The starting design is a small helical binder that lays its second and third helices across a DUF402 domain-containing protein from Bacillota.

Target sequence: MNEIKLYRKRFIPNETIFLKDDIILHRDEDVIITKWFVFRPKEDFDHGISCYYIKQGFKVSKFLNEKNELVYYYCDIIDTEYKKEQNSYIFSDLLADVIIYENGFVKVVDLAELADCLESGIISEKIVKDALRRLDSLLQIIYTNGFTKLSRLLEIEE

Starting binder: QEPDLSGMTEEEKRREFFRQLREAERLRGEREGDEALAAAVRVARSLDKPAQDAAFASLVDRLFDQ

A model of the two together, with the target as the first chain:
Amino acid sequence: MNEIKLYRKRFIPNETIFLKDDIILHRDEDVIITKWFVFRPKEDFDHGISCYYIKQGFKVSKFLNEKNELVYYYCDIIDTEYKKEQNSYIFSDLLADVIIYENGFVKVVDLAELADCLESGIISEKIVKDALRRLDSLLQIIYTNGFTKLSRLLEIEE
Amino acid sequence: QEPDLSGMTEEEKRREFFRQLREAERLRGEREGDEALAAAVRVARSLDKPAQDAAFASLVDRLFDQ
Repeated sequence: MNEIKLYRKRFIPNETIFLKDDIILHRDEDVIITKWFVFRPKEDFDHGISCYYIKQGFKVSKFLNEKNELVYYYCDIIDTEYKKEQNSYIFSDLLADVIIYENGFVKVVDLAELADCLESGIISEKIVKDALRRLDSLLQIIYTNGFTKLSRLLEIEE
Repeated sequence: QEPDLSGMTEEEKRREFFRQLREAERLRGEREGDEALAAAVRVARSLDKPAQDAAFASLVDRLFDQ
């Protein structure tokens, strides 16, 4: 069985989406690298490449326009479950995100949603703690000039 | 600076990948180290799939090492 199936799980709205059109460029036990295309009128971006850092609990994505120029990097905090029987990965979005712009500006978004979901009982205290620790780890890498190394794996596609 | 991959055998590319990766480690924190890392990725992209997967696994192993 050489094909894996990738799913994205969200807590708001509560959904699990099969990423049927994602192209698997690389997979090992630590990392999955994908290429994907979007269809969105009037959006700046056309496609992207994502690297899922499974053990570290975050995903780094390079968003590109039709001319293959960088729009921004978008980082999701995730939890990964591998289901061997279906050869499937489920990536749960843990709500916190980081956007890194070409000029170097770093924006952390959706922290209020993380707090709201904990308060409403949609996610557990453990998930919130995991999300915060993984976000902190990612930010430490970004702030200490380590992000370039993380983004190099996205160059698997020129 | 960038390796010329045309005409290289798979074995030569694999050796070049590890040469660039070692250079990136030696020059960690320097511009030239970042350039060596980019070159290693470019060589890895040119490998046949089994070797490419091994090369990227090696890159991943080194990202969080020290």

Helix 2 runs along the target's Lys149, Arg152 and Ile156, with a salt bridge from binder Asp34 to Arg152. Helix 3 stretches from the target's His26 to a hydrophobic pocket around its Tyr53 and Phe58. All structures and binding outcomes here are computed predictions, with no experimental measurement behind them. Replaced residues are always the binder's, and the starting design is the first running best.

The first candidate has arginine in place of Glu2, phenylalanine in place of Leu5 and isoleucine in place of Leu63, and is predicted to be tolerated, with no real change. Arg2 reaches the target's Glu157 and Glu158, Phe5 finds no steady partner, and Ile63 keeps Lys149 and Leu153 but gives up Tyr53. The starting design stays.

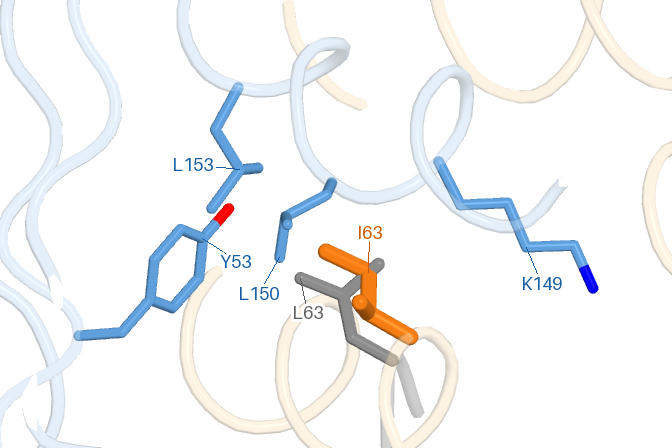
Isoleucine in place of Leu63 beside Tyr53, Lys149, Leu150 and Leu153, with the old side chain gray, the new one orange and target residues blue. In every panel, a dashed line is a polar contact in that particular model; some don't hold up in repeat predictions, and the text doesn't count them.

With histidine in place of Ala38 and tryptophan in place of both Asp53 and Phe56, the predicted effect is strongly negative. Ala38 lay against the target's Arg152, Asp53 hydrogen-bonded to His26, and Phe56 sat among His26, Leu153 and Ile156. The binder now has no reliable placement, perhaps because these larger side chains crowd the interface.

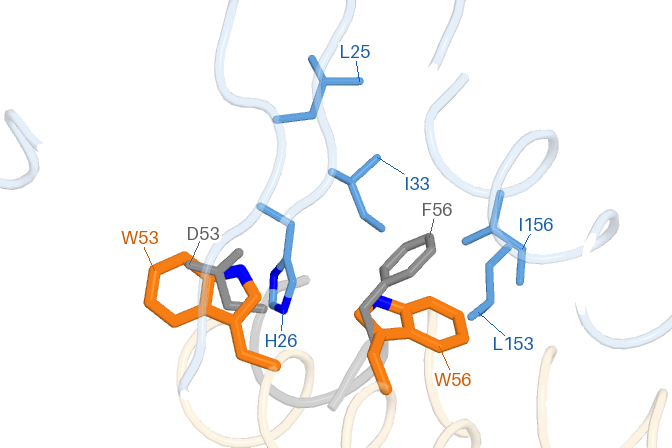
Tryptophan in place of Phe56 and Asp53, near target His26, Leu153 and Ile156.

Serine in place of Gln52 is predicted to impair binding severely. The glutamine only grazes the target's Leu25 and Ile156, yet the variant cannot be docked with confidence. Such light contacts do not explain the loss.

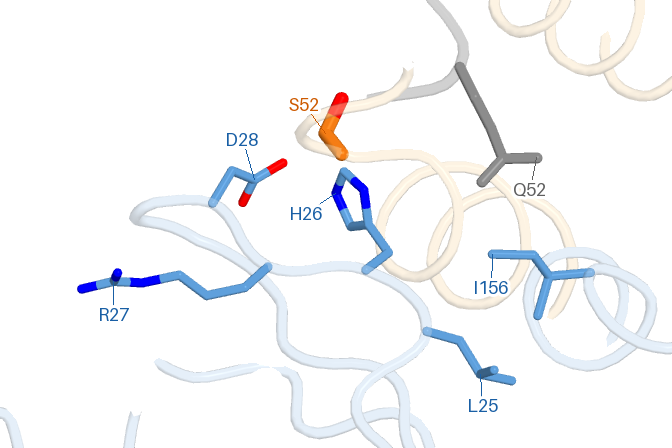
Serine in place of Gln52, overlaid on the earlier pose near target Leu25, His26 and Ile156.

Glutamate in place of Asp34, with methionine in place of Ala57, is far inferior by the score. No dependable pose emerges. The longer acid may misalign the salt bridge to the target's Arg152, or methionine may not fit where alanine just cleared His26 and Asp28.

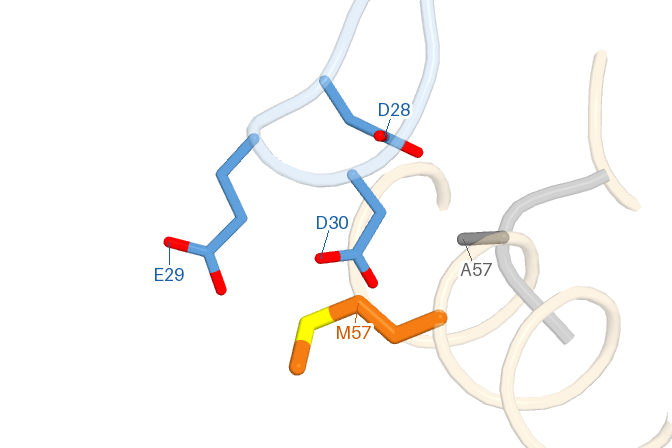
Methionine in place of Ala57, near target Asp28, Glu29 and Asp30.

Lysine in place of Val60, tryptophan in place of Leu63 and histidine in place of Phe64 are together predicted to be very damaging. The original residues cover the target's Val31, Leu153 and aromatic pocket. Adding charge, bulk and polarity to this greasy surface plausibly explains why the binder's position becomes uncertain.

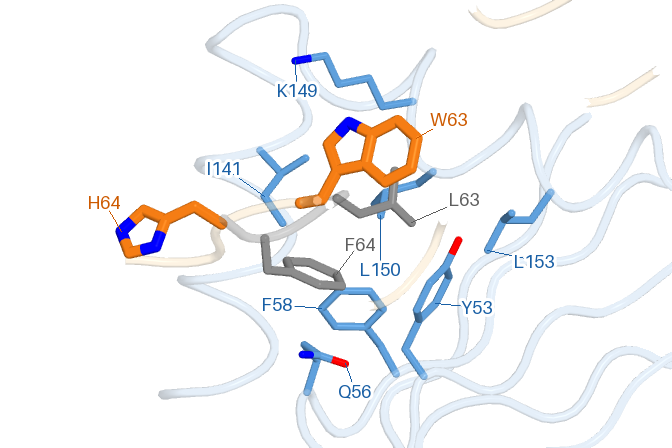
Histidine in place of Phe64 and tryptophan in place of Leu63, overlaid on the earlier pose near target Tyr53, Phe58 and Leu153.

Asparagine in place of Phe64 is predicted to diminish binding sharply. The phenyl ring nestles among the target's Tyr53, Gln56, Phe58, Ile141 and Leu150, and without it no convincing complex forms. A small polar amide presumably leaves that pocket underfilled.

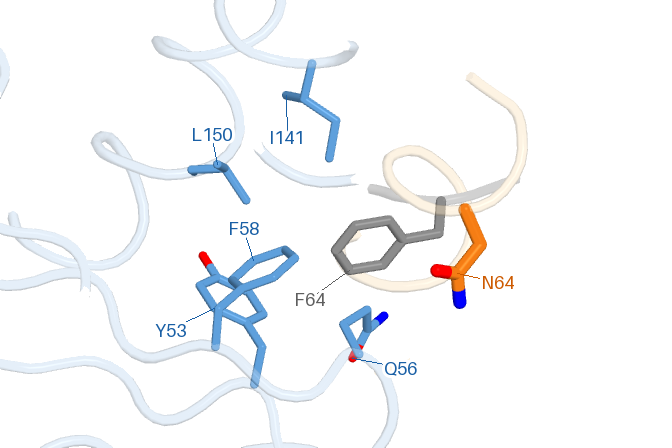
Asparagine in place of Phe64, among target Tyr53, Phe58, Ile141 and Leu150.

Aspartate in place of Gly29, glycine in place of Arg45 and isoleucine in place of Leu63 are predicted to boost binding greatly. Asp29 has no steady partner, and Gly45 gives up arginine's hydrogen bond to the target's Glu155 backbone. Ile63 trades target Tyr53 for Leu150, while binder Val41 gains Leu153 and Ile156. Binder Asp53 lets go of His26, and binder Asp61 escapes the like charge of Asp30.

The helices may be seating better, though no single replacement can take the credit, and Ile63 also appeared in the neutral first candidate. All three carry forward as the running best.

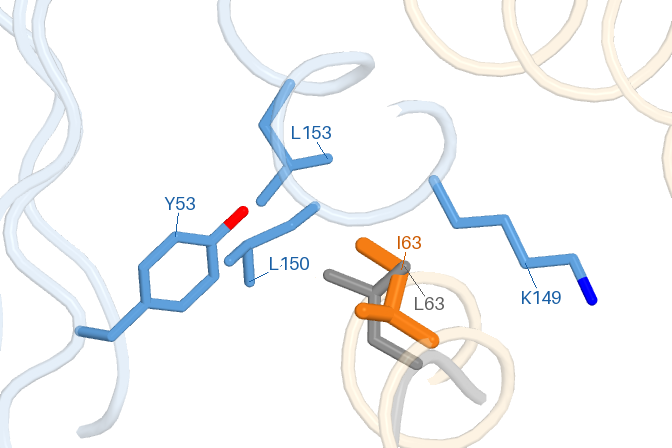
Isoleucine in place of Leu63, beside target Tyr53, Lys149, Leu150 and Leu153.

For serine in place of Asp53, leucine in place of Phe56 and arginine in place of Ile63, the predicted effect is heavily negative. The pose becomes unreliable, even though serine removes an acid near the target's Asp28. Leucine offers less surface to Ile33 and Leu153, and arginine would bring positive charge beside Lys149, so either could be responsible.

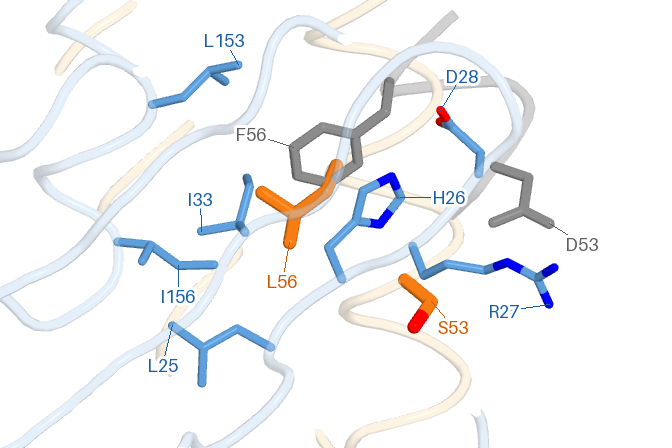
Leucine in place of Phe56 and serine in place of Asp53, near target His26, Asp28, Ile33 and Leu153.

A candidate with lysine in place of Ala38, lysine in place of Arg62 and valine in place of Ile63 scores as far inferior. Lys38 meets the target's Glu155 instead of Arg152, and Lys62 has no lasting contact. Both Val63 and binder Leu59 lose target Leu153, suggesting that the hydrophobic center has loosened.

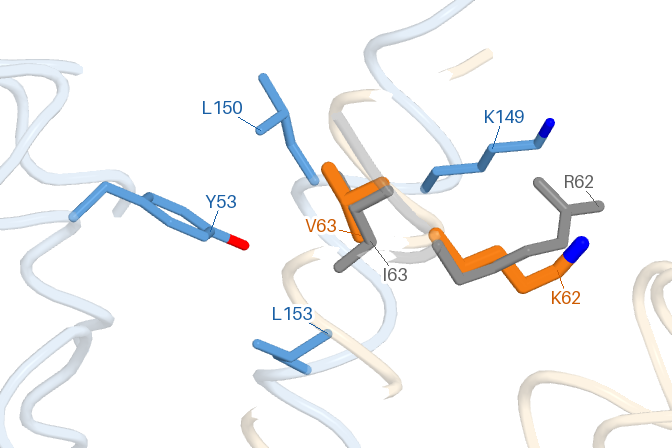
Valine in place of Ile63 and lysine in place of Arg62, near target Lys149, Leu150 and Leu153.

Lysine in place of Leu37 is predicted to be highly damaging. Leucine rests against the target's Lys149 and Arg152, whose long side chains offer nonpolar stems beneath charged tips. Lysine probably trades that fit for repulsion, and no trustworthy pose remains.

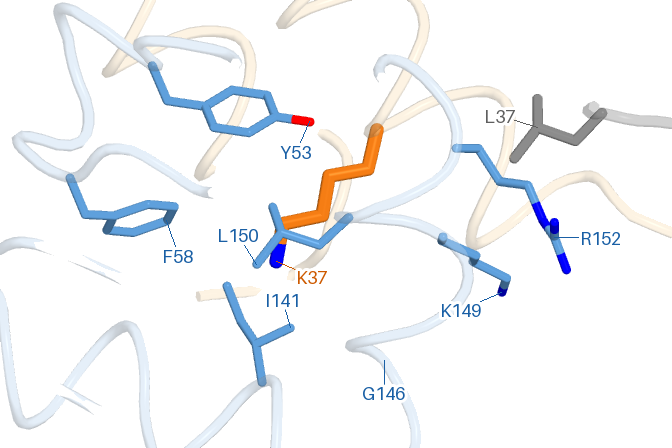
Lysine in place of Leu37, overlaid on the earlier pose near target Lys149 and Arg152.

Serine in place of Val41 is predicted to impair binding. Valine touches the target's Arg152, Leu153 and Ile156, whereas serine only hydrogen-bonds to the Arg152 backbone. That bond and a new salt bridge from binder Asp34 to target Lys149 apparently cannot repay the lost hydrophobic contact.

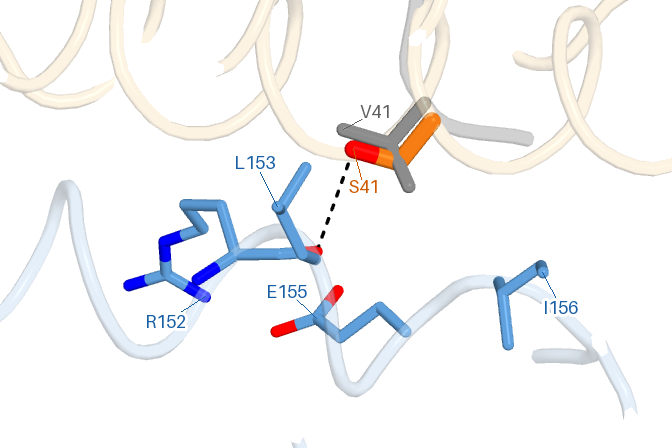
Serine in place of Val41, beside target Arg152, Leu153 and Ile156.

Tyrosine in place of both Val41 and Arg42 is predicted to diminish binding drastically, leaving the docking unresolved. Arg42 only brushed the target's Glu155, so the likelier trouble is a large ring in valine's snug site, although the pair cannot be separated.

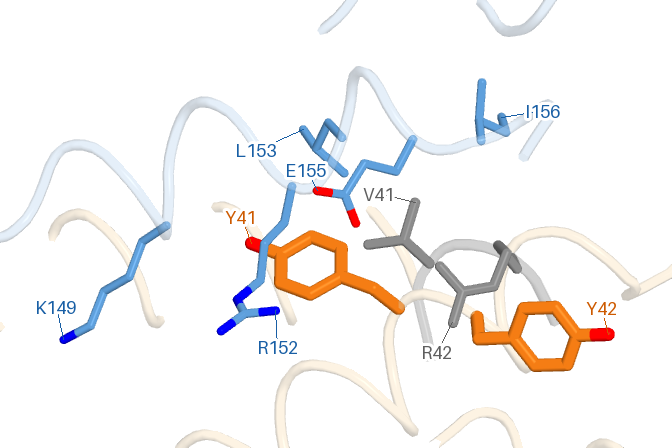
Tyrosine in place of Val41 and Arg42, near target Arg152, Leu153, Glu155 and Ile156.

Arginine in place of Glu2, this time alone, is predicted to improve binding. Glutamate had no steady partner, and arginine makes only glancing contact with the target's Glu158. The charge reversal may suit the target's acidic tail, although it brought no net gain in the first candidate's combination. Arg2 joins the running best.

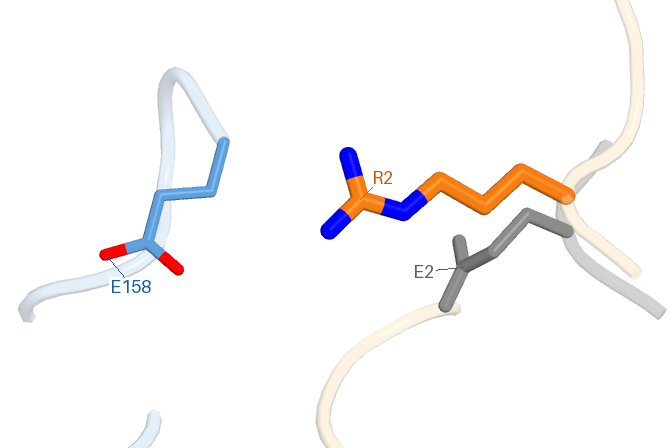
Arginine in place of Glu2, near target Glu158.

Valine in place of Asp34 has a strongly negative predicted effect. It cannot form the salt bridge to the target's Arg152, and the binder no longer settles into a credible pose. That charge pair probably helps locate helix 2.

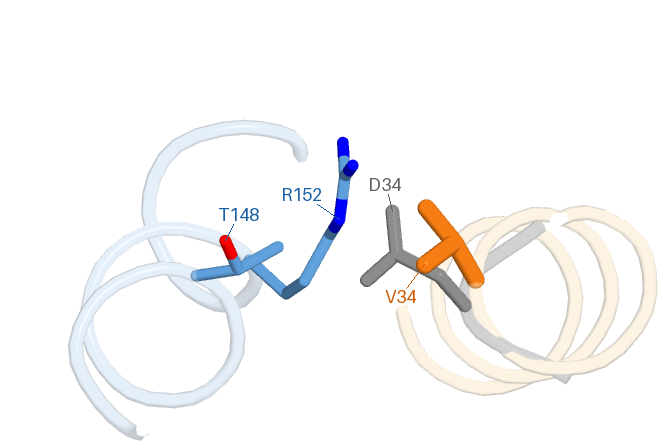
Valine in place of Asp34, overlaid on the earlier pose near target Thr148 and Arg152.

Histidine in place of Leu27, with tyrosine in place of Arg62, is predicted to be advantageous. Position 27 has no steady target contact before or after. Tyr62 lies against the target's Lys149, which arginine merely skimmed, and binder Asp29 now forms a salt bridge to that lysine. Removing a nearby positive charge may help, though histidine's share is unknown. Both enter the running best.

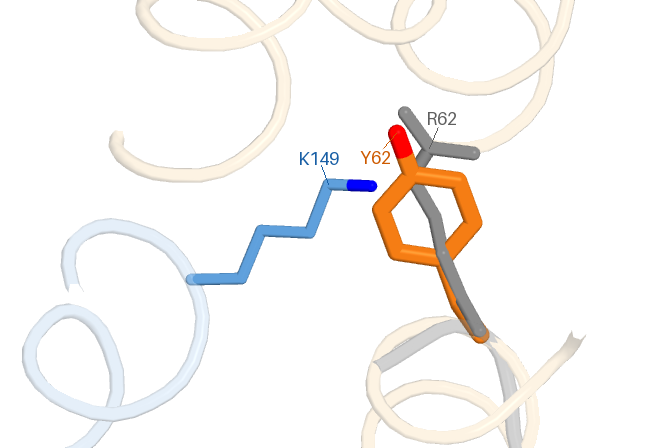
Tyrosine in place of Arg62, beside target Lys149.

Asparagine in place of Leu37 is far inferior by the score. It scarcely reaches the target's Lys149 and Arg152, which leucine covered. Since this neutral residue fares badly as lysine did, the position seems to need hydrophobic contact, beyond simply avoiding positive charge.

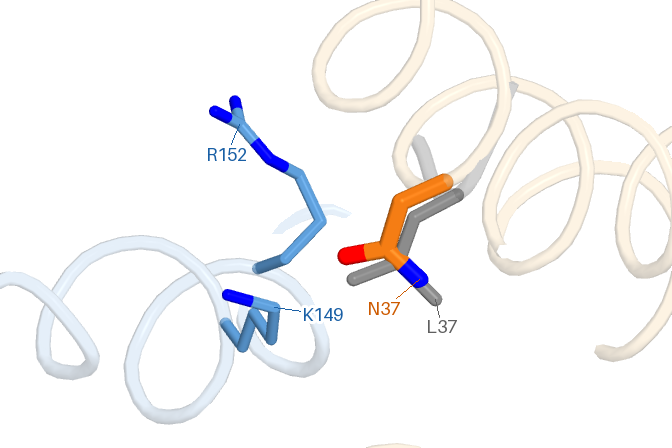
Asparagine in place of Leu37, near target Lys149 and Arg152.

Glycine in place of Ala38, leucine in place of Phe56 and tyrosine in place of Leu59 are predicted to impair binding greatly. Gly38 nearly loses the target's Arg152, and Leu56 loses Ile33 and Leu153. Tyr59 keeps Leu153 and hydrogen-bonds to the Lys149 backbone, but the binder shifts, breaking its hydrogen bonds from Lys49 to target Arg27 and from Gln52 to target His26. The blame may be shared.

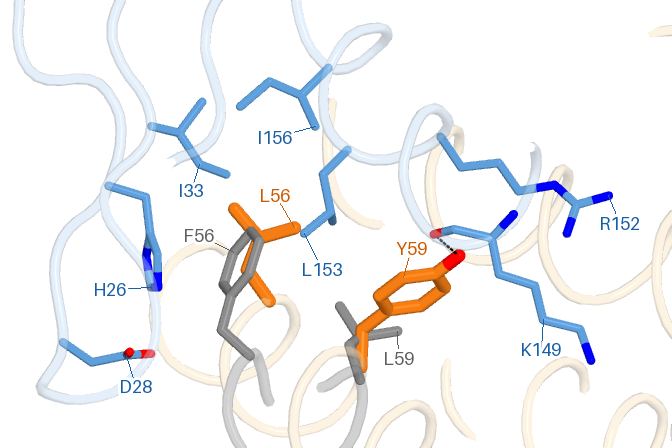
Leucine in place of Phe56 and tyrosine in place of Leu59, near target His26, Ile33, Lys149 and Leu153.

Phenylalanine in place of Leu5, with glutamate in place of Pro50, is predicted to be tolerated, leaving binding essentially unchanged. Neither position engages the target steadily, and binder Ile63 slips off target Leu150 at no evident cost. Neither replacement is kept.

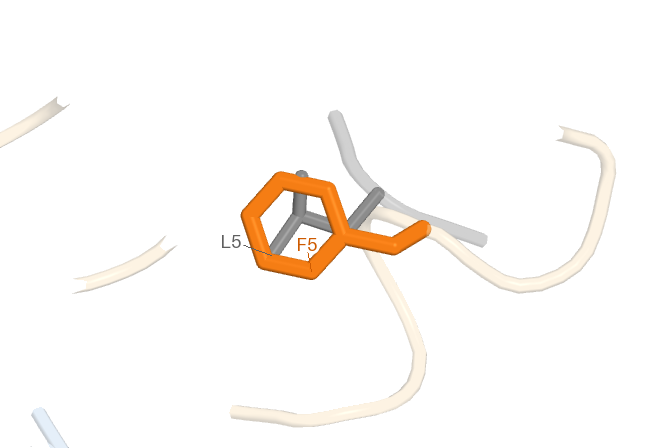
Phenylalanine in place of Leu5, with no target residue close enough to draw.

Phenylalanine in place of Leu5, paired with serine in place of Gln52, is predicted to be severely damaging. In the running best, Gln52 leans on and hydrogen-bonds to the target's His26, which serine hardly reaches. Binder Arg42 gains a salt bridge to target Glu155, while binder Ile63 again loses Leu150. Serine is the likelier cause, since it was damaging alone and Phe5 appeared in neutral candidates.

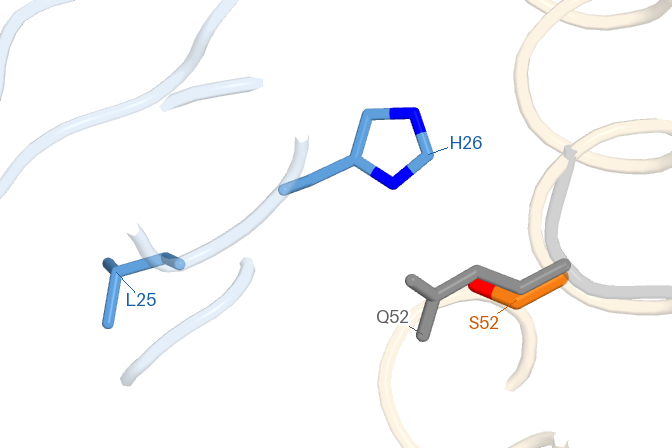
Serine in place of Gln52, near target Leu25 and His26.

The best design overall carries Arg2, His27, Asp29, Gly45, Tyr62 and Ile63. It is far superior to the start by the score, and its interface is predicted with confidence.

Final binder: QRPDLSGMTEEEKRREFFRQLREAERHRDEREGDEALAAAVRVAGSLDKPAQDAAFASLVDYIFDQ

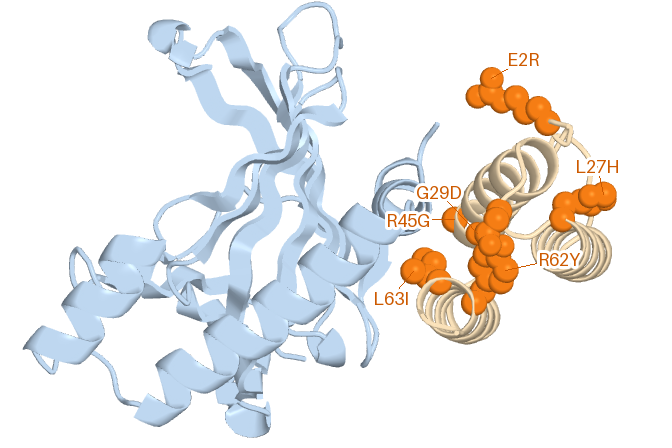
The final complex, with the target pale blue, the binder pale orange and side chains that differ from the start as orange spheres.

Against this target, the predictions favor a closely fitted hydrophobic core. Binder Phe64 fills the pocket formed by the target's Tyr53, Phe58, Ile141 and Leu150, while binder Leu37 covers the stems of Lys149 and Arg152, and a compact Val41 meets Leu153 and Ile156. Binder Phe56, Leu59, Val60 and Ile63 complete the core, though they were varied only in combinations.

Around it, the predictions favor binder Asp34 against target Arg152 and binder Gln52 at target His26. More tentatively, they favor Asp29 and Tyr62 beside the target's Lys149, Arg2 near its acidic tail, and glycine at binder position 45. They argue against polar residues in the core, positive charge facing Lys149 and Arg152, shortening Gln52, and extra bulk at snug positions.